Changing an antibody Fv against Pcc1

The starting design is an antibody Fv set against the transcription factor Pcc1 from a Candidatus Aenigmatarchaeota archaeon, mostly across its helices. Structures and binding outcomes alike are computational estimates, and none has been measured.

Target: MHEATLILKCSRPELVKQSLEPDIKNDETVETVLNVKNDVLEIVIKSKKLNYLKAVINSYISTVNMLEEVDKIG

Starting design: VH: DVQLQESGPSLVKPSQTLSLTCSVTGDPDTVLGVSWIRKFPGNRLEYMGYVDYGGDTYYNPSLKSRISITRDTSKNQYYLDLNSVTTEDTATYYCANHFEIYWGQGTLVTVSA VL: DIVLTQSPATLSVTPGNSVSLSCRASQSVGYLVHWYQQKSHESPRLLIKAAELKLSGIPSRFSGSGSGTDFTLSINSVETEDFGMYFCQQARSRPRTFGGGTKLEIK

Predicted starting complex, target first:
Amino acid sequence: MHEATLILKCSRPELVKQSLEPDIKNDETVETVLNVKNDVLEIVIKSKKLNYLKAVINSYISTVNMLEEVDKIG
Amino acid sequence: DVQLQESGPSLVKPSQTLSLTCSVTGDPDTVLGVSWIRKFPGNRLEYMGYVDYGGDTYYNPSLKSRISITRDTSKNQYYLDLNSVTTEDTATYYCANHFEIYWGQGTLVTVSA
Amino acid sequence: DIVLTQSPATLSVTPGNSVSLSCRASQSVGYLVHWYQQKSHESPRLLIKAAELKLSGIPSRFSGSGSGTDFTLSINSVETEDFGMYFCQQARSRPRTFGGGTKLEIK
């Protein structure tokens, strides 16, 4: 089981988390969990296959980078 | 830079199967799955369903008995099959990535005798 | 299915004036309404996610607000490039559903 954690600093992490929750599709291949701690959104991704882990990581980075709330903090 | 493009026939006869392909280029490994959405004449949008990166599907109950969405990971392609079409299935068909940020240009499919 | 009602169906505006577009849900969807713009012969473009989160590159004149059942897309000082269709989408319940759209056109 491979795992990655993305740590994102943003001014309204609860709203960003809520915006991503409908897009989360956990299955036997990939599990994604979102946690909020203070001004940080934590994205924990687990996968049995490294290729899937890479794809999910890159997709979340690309998506959150397009949100003005995250882009401003940079 | 991910790009999505729909392809398939522009004319389908009633009772046949409508089959479309969504081809993903650029960074295809960053696409977590594909959703299919169609726009009817008169600007009504309908979410049809999706297939995710792991192969699990969701279908709109209004289409459940007629729709199939699949993928071929070796080709970076996603497929829409809609069985037993009628003139009411005439629409512009779009594929979009999992987050619905990247959309194809859309393809108009006309169902007529 | 959750029904989204957009009003008005058509909104005629002189460039430079401000407008507000309404989206009302048949039941609470929390913050989970997205706003799309679609110009003639183009694909939908995501403007705002989760009622208020503007995507990078979307002009500052666009903003969103609301929660529960009532949502608003505001465009301050409309520019000629803004004319087209605007759709709301709820992402709370499957299937995701869209409103009927508001056509923004030149007065």
């Amino acid at each position: 089981m491979h795992e990655a954690t993305l740590i994102l600093k943003c001014s309204r992490p609860e709203l960003v988390k809520q915006s991503l929750e409908p897009d989360i599709k956990n299955d036997e291949t990939v599990e994604t969990v979102l946690n909020v701690k203070n001004d940080v959104l934590e994205i924990v991704i687990k996968s049995k296959k490294l290729n899937y882990l890479k794809a999910v990581i890159n997709s979340y980075i690309s998506t959150v980078n397009m949100l003005e709330e995250v882009d401003k903090i940079g | 830079d991910v790009q999505l493009q729909e392809s398939g026939p522009s004319l389908v006869k009633p009772s046949q199967t409508l089959s479309l392909t969504c081809s993903v280029t650029g960074d295809p490994d960053t696409v977590l799955g594909v959703s299919w959405i169609r726009k009817f004449p008169g600007n009504r949008l309908e979410y049809m369903g999706y297939v995710d990166y792991g192969g699990d599907t969701y279908y709109n109950p209004s289409l459940k008995s007629r729709i199939s969405i699949t993928r071929d990971t070796s080709k970076n392609q996603y497929y829409l099959d809609l069985n037993s079409v009628t003139t009411e299935d005439t629409a512009t068909y779009y594929c979009a990535n999992h987050f619905e940020i990247y959309w194809g240009q859309g393809t108009l499919v006309t169902v007529s005798a | 299915d959750i029904v989204l009602t957009q009003s008005p169906a058509t909104l005629s505006v002189t460039p430079g004036n401000s407008v507000s577009l309404s989206c009302r849900a048949s039941q609470s969807v929390g913050y989970l309404v997205h706003w799309y713009q679609q110009k003639s012969h183009e694909s939908p473009r995501l403007l705002i996610k989760a009622a208020e989160l503007k995507l990078s590159g979307i002009p500052s004149r666009f903003s969103g607000s609301g929660s529960g059942t009532d949502f608003t897309l505001s465009i301050n000082s409309v520019e000629t490039e803004d004319f087209g269709m605007y759709f709301c989408q709820q992402a709370r319940s499957r299937p995701r559903t869209f409103g009927g759209g508001t056509k923004l056109e030149i007065k």

Binder residues carry HC (heavy chain) or LC (light chain) and are numbered sequentially along each chain; residues without a prefix are the target's. HC Leu32 lies against Ala55, Val56 and Ser59, and HC Phe99 against Asp23, Ser59, Tyr60 and Thr63. CDR-H2 faces the loop bearing Lys25 and Asp27. LC Lys49 and LC Arg96 form salt bridges with Asp23, while CDR-L2 stretches from Leu15 to Met66 and Leu67.

1. HC D52Q comes out ahead in the prediction and becomes the current lead. The aspartate sat near Asp27, negative against negative. Glutamine hydrogen-bonds to Asp27 and the Lys25 backbone, and rests against Lys25. Exchanging repulsion for a neutral hydrogen-bonding partner probably explains the gain.

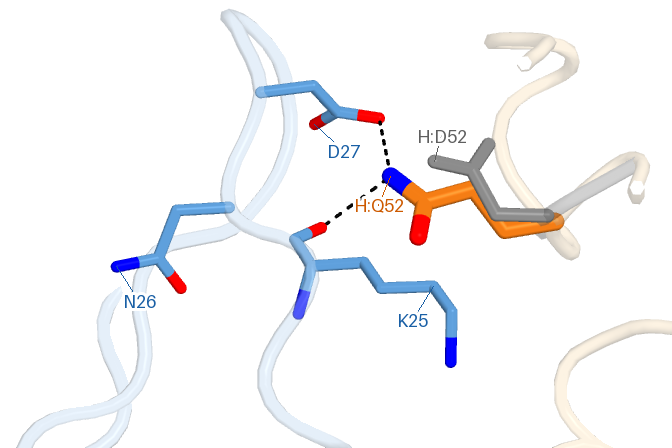
HC D52Q beside Lys25, Asn26 and Asp27, with the old side chain gray, the new one orange and target residues blue. Dashes in these pictures mark polar contacts in a single prediction; a bond that most other predictions lack is treated as absent in the text.

2. With LC Y31H, L53Y and K54E, computed binding falls sharply. LC His31 only grazes Gln18, as tyrosine did. LC Tyr53 keeps leucine's nonpolar contacts and adds hydrogen bonds to Glu68 and the Leu67 backbone, while LC Glu54 loses lysine's contact with Val70. A new negative charge near this acidic stretch may be costly, but the changes cannot be judged separately.

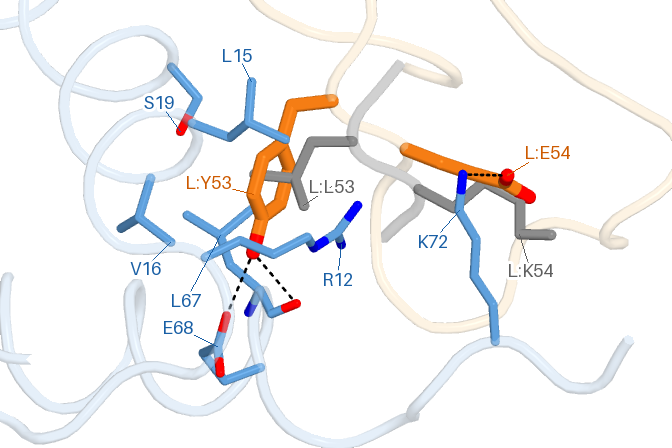
LC L53Y and K54E near Leu15, Val16, Leu67 and Glu68.

3. HC F99A leaves predicted binding about level, so the current lead stays. The ring touched Leu20, Asp23, Ser59, Tyr60 and Thr63; alanine just brushes Asp23 and Thr63. A new hydrogen bond from HC His98 to Ser59 may compensate, although that histidine also lets go of Asp23.

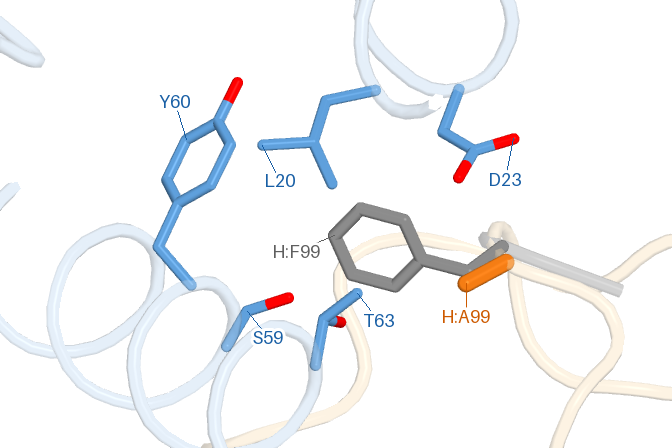
HC F99A among Leu20, Asp23, Ser59, Tyr60 and Thr63.

4. HC F99H comes out behind in the prediction. Histidine hydrogen-bonds to Ser62 and retains only Thr63 of phenylalanine's partners. The pose shifts, and CDR-H1 loses contacts along the helix. Since alanine was tolerated, the polar ring seems a likelier cause than lost bulk.

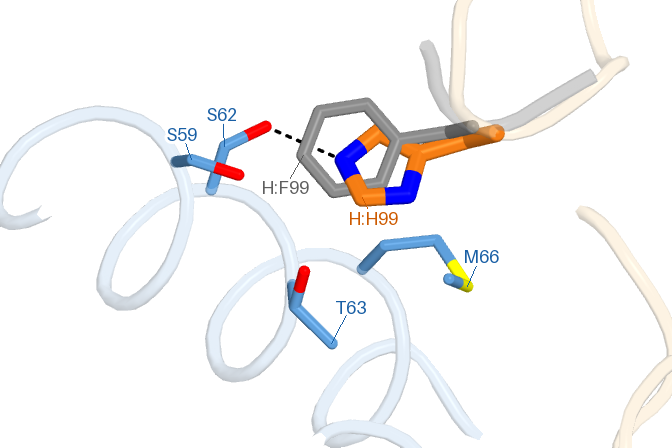
HC F99H near Ser59, Ser62, Thr63 and Met66, with the old binder laid onto the new pose.

5. After LC S56I, computed binding is essentially unchanged, and serine stays. Isoleucine trades serine's contacts with Glu69 for Leu67 and Glu68. Both make the same backbone-to-backbone hydrogen bond with Met66, which may be why the side chain matters little.

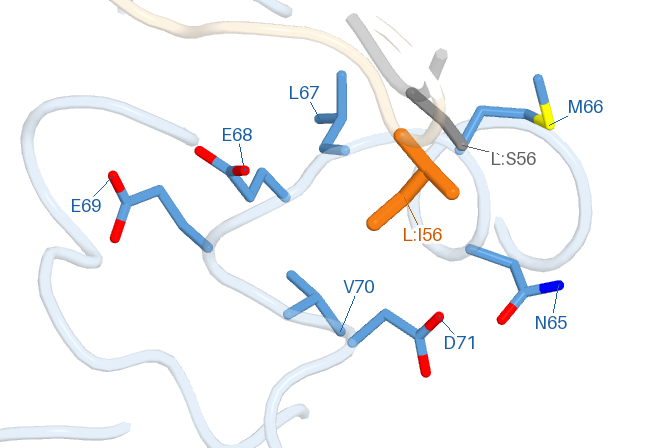
LC S56I beside Met66, Leu67, Glu68 and Glu69.

6. Computed binding goes down with HC I101K. Lysine touches Met66 as isoleucine did, but brings a charge to a nonpolar neighbor, a plausible penalty. Elsewhere, hydrogen bonds from HC Gln52 to Asp27 and from LC Arg96 to the Pro22 backbone disappear.

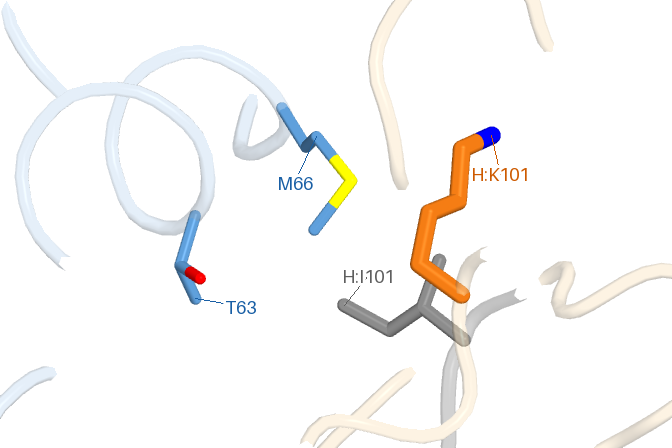
HC I101K near Thr63 and Met66.

7. Together, HC Y50E, HC Q52E and LC L53V fall behind in the prediction. HC Glu50 forms a salt bridge with Lys25, where tyrosine simply rested. LC Val53 keeps Leu15 but exchanges Val16 and Leu67 for Ser19. HC Glu52 gives up glutamine's hydrogen bonds and returns a negative charge to Asp27, which step 1 makes the chief suspect.

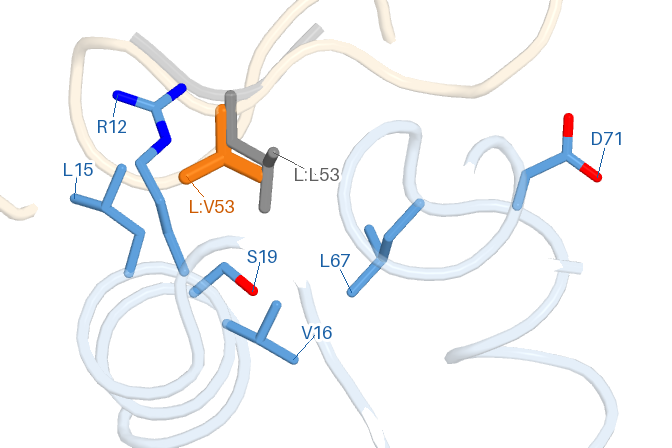
LC L53V among Leu15, Val16, Ser19 and Leu67.

8. HC Q52H, HC D56H and LC S56W make no real difference to the prediction and are not kept. HC His52 holds Lys25 but loses the bond to Asp27. HC His56 removes a negative charge beside Asp27 and hydrogen-bonds to Glu28. LC Trp56 preserves the backbone bond with Met66. Gains and losses may cancel.

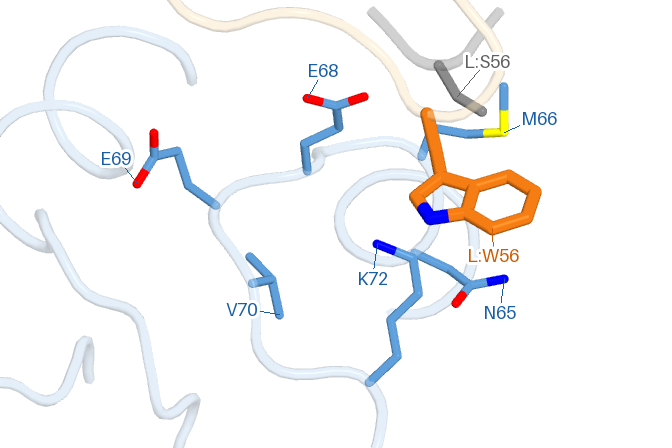
LC S56W near Met66, Glu68 and Glu69.

9. HC T30S ties with the current lead in the prediction, and threonine remains. Serine loses the close fit against Asn58 and Ser59 but keeps the backbone hydrogen bond to Ser59. Threonine's extra methyl group apparently contributes little.

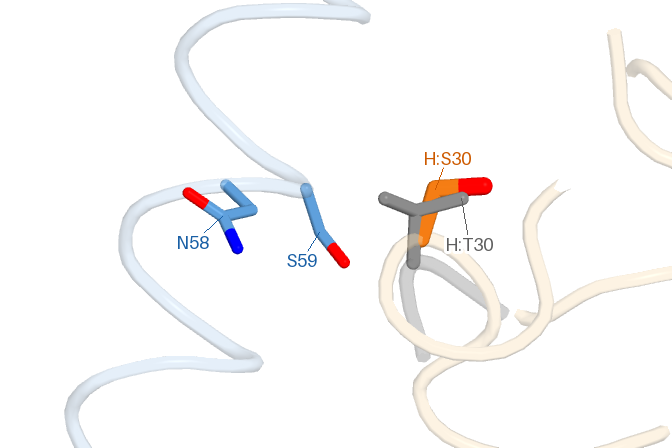
HC T30S beside Asn58 and Ser59.

10. LC Y31R raises computed binding and joins the current lead. Tyrosine grazed Gln18, and arginine is only faintly in touch with Leu15 and Gln18. These contacts do not explain the gain, though longer-range attraction to the target's acidic residues is possible.

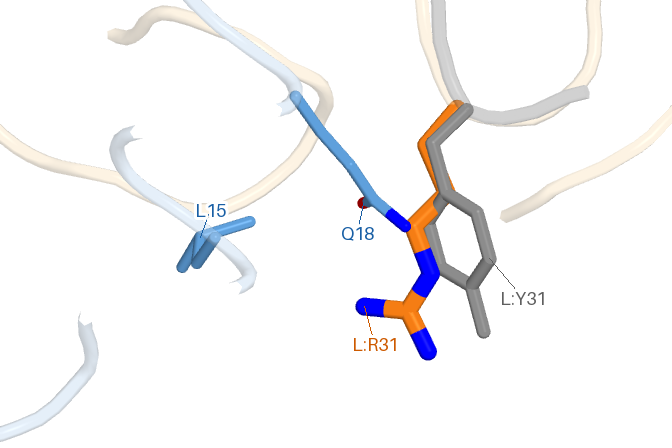
LC Y31R near Leu15 and Gln18.

11. HC V31L, HC D56S and LC L53V come out ahead in the prediction, and all are carried forward. HC Leu31 reaches Asn51, Tyr52 and Ala55, where valine only skimmed Ser59. HC Ser56 replaces repulsion from Asp27 with a hydrogen bond. LC Val53 exchanges Val16 for Ser19 while keeping Leu15 and Leu67. The serine echoes step 1, but this step cannot apportion credit.

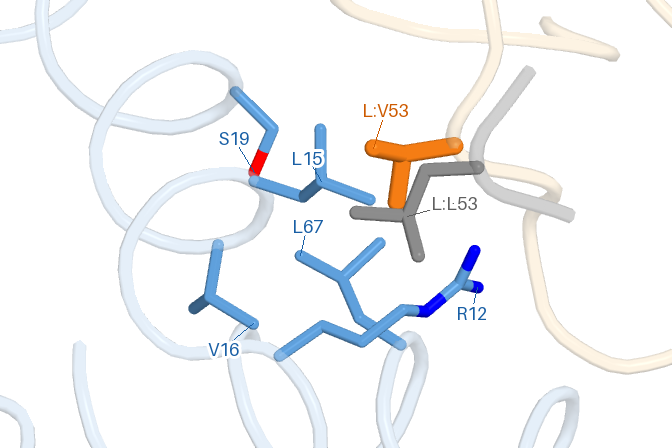
LC L53V among Leu15, Val16, Ser19 and Leu67.

12. HC L32P, HC H98Y and LC S56G finish far behind in the prediction, and the pose moves. HC Pro32 keeps leucine's partners and adds Tyr52, HC Tyr98 still bonds to Asp23 and Lys25, and LC Gly56 retains only the backbone bond with Met66. Such similar contacts hardly explain the drop. Proline's rigidity, tyrosine's bulk or glycine's flexibility could each disturb a loop.

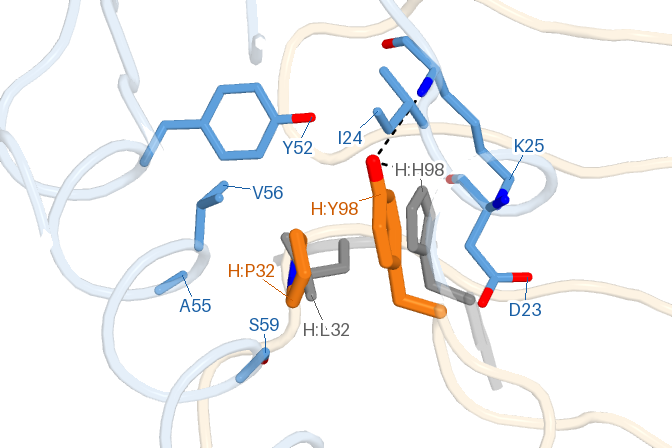
HC H98Y and L32P near Asp23, Lys25, Tyr52, Ala55, Val56 and Ser59.

13. Reverting with HC L31V holds computed binding steady, and the current lead stands. Valine touches Tyr52 but misses Asn51 and Ala55. The gain in step 11 therefore probably owes more to HC D56S, LC L53V or both.

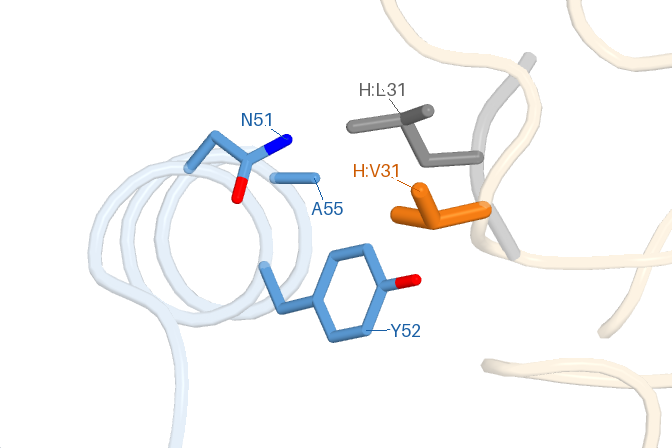
HC L31V beside Asn51, Tyr52 and Ala55.

14. HC L31I is about even in the prediction, so leucine stays. Isoleucine abandons leucine's partners and merely brushes Ser59, while HC Tyr53 moves from Val30 and Val56 to Tyr52. The position seems indifferent among these aliphatic side chains.

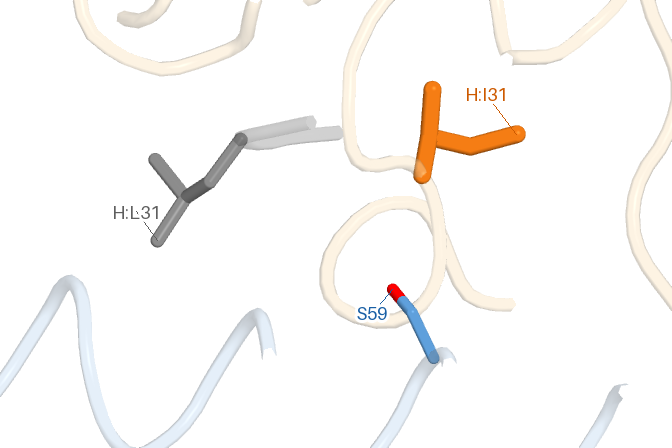
HC L31I near Ser59, with the old binder laid onto the new pose.

15. With HC F99G, computed binding goes down. Phenylalanine's contacts shrink to a faint touch on Asp23, and HC His98 loses its backbone bond to Lys25. Alanine also shed contacts without a predicted cost, albeit in an earlier lead, so glycine may hurt by loosening CDR-H3.

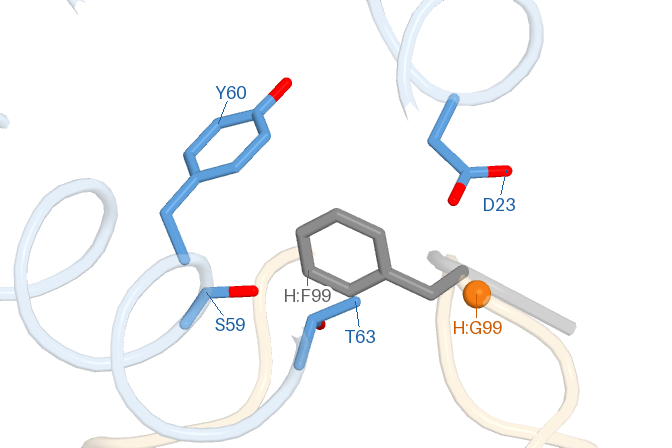
HC F99G among Asp23, Ser59, Tyr60 and Thr63.

16. HC L32V, HC Y50I and LC K54Y lower computed binding. HC Val32 keeps Ala55 and Val56 but no longer reaches Ser59, and HC Ile50 loses tyrosine's hold on Lys25. LC Tyr54 gains contact and a backbone bond with Glu68, where lysine grazed Leu67. The heavy-chain losses may outweigh that addition.

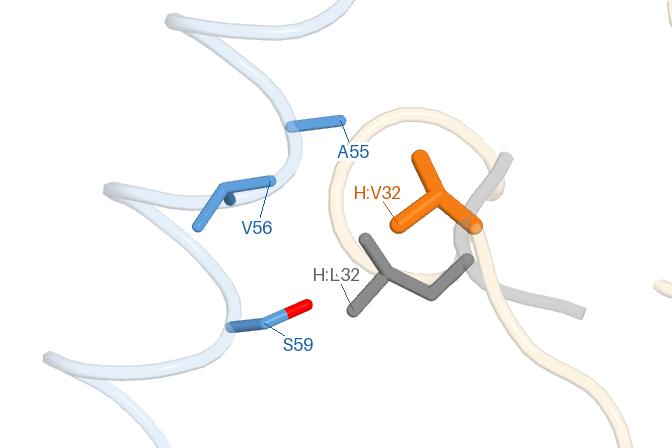
HC L32V beside Ala55, Val56 and Ser59.

The best design is the lead from step 11, carrying HC V31L, D52Q and D56S with LC Y31R and L53V. It comes out far ahead of the start in the prediction, with a confidently modelled interface.

Final design: VH: DVQLQESGPSLVKPSQTLSLTCSVTGDPDTLLGVSWIRKFPGNRLEYMGYVQYGGSTYYNPSLKSRISITRDTSKNQYYLDLNSVTTEDTATYYCANHFEIYWGQGTLVTVSA VL: DIVLTQSPATLSVTPGNSVSLSCRASQSVGRLVHWYQQKSHESPRLLIKAAEVKLSGIPSRFSGSGSGTDFTLSINSVETEDFGMYFCQQARSRPRTFGGGTKLEIK

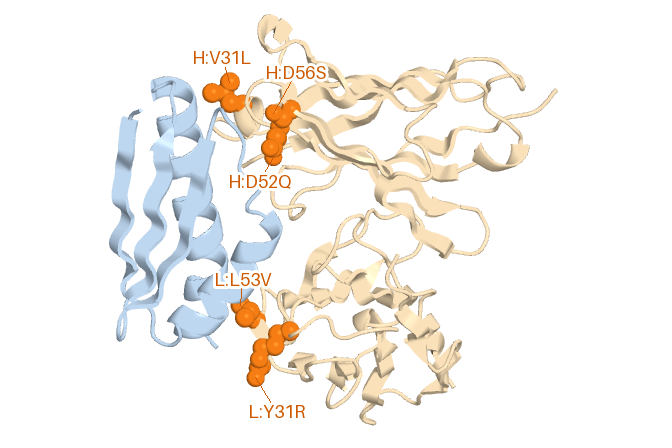
The final complex, with the target pale blue, the binder pale orange and side chains that differ from the start as orange spheres.

What does this target want? The predictions favor neutral hydrogen-bonding side chains facing Asp27: glutamine at HC 52 and, less certainly, serine at HC 56. They favor nonpolar contact with Met66 from HC Ile101, and arginine over tyrosine at LC 31 for unclear reasons. Every lead also keeps LC Lys49 and LC Arg96 for Asp23, HC Tyr50 and HC His98 for Lys25, and HC Leu32 for Ala55 and Val56, though none is tested alone. HC 30, HC 31 and LC 56 tolerate the single substitutions tried, and HC 99 accepts phenylalanine or alanine. The predictions argue against acidic residues beside Asp27, lysine at HC 101, and histidine or glycine at HC 99.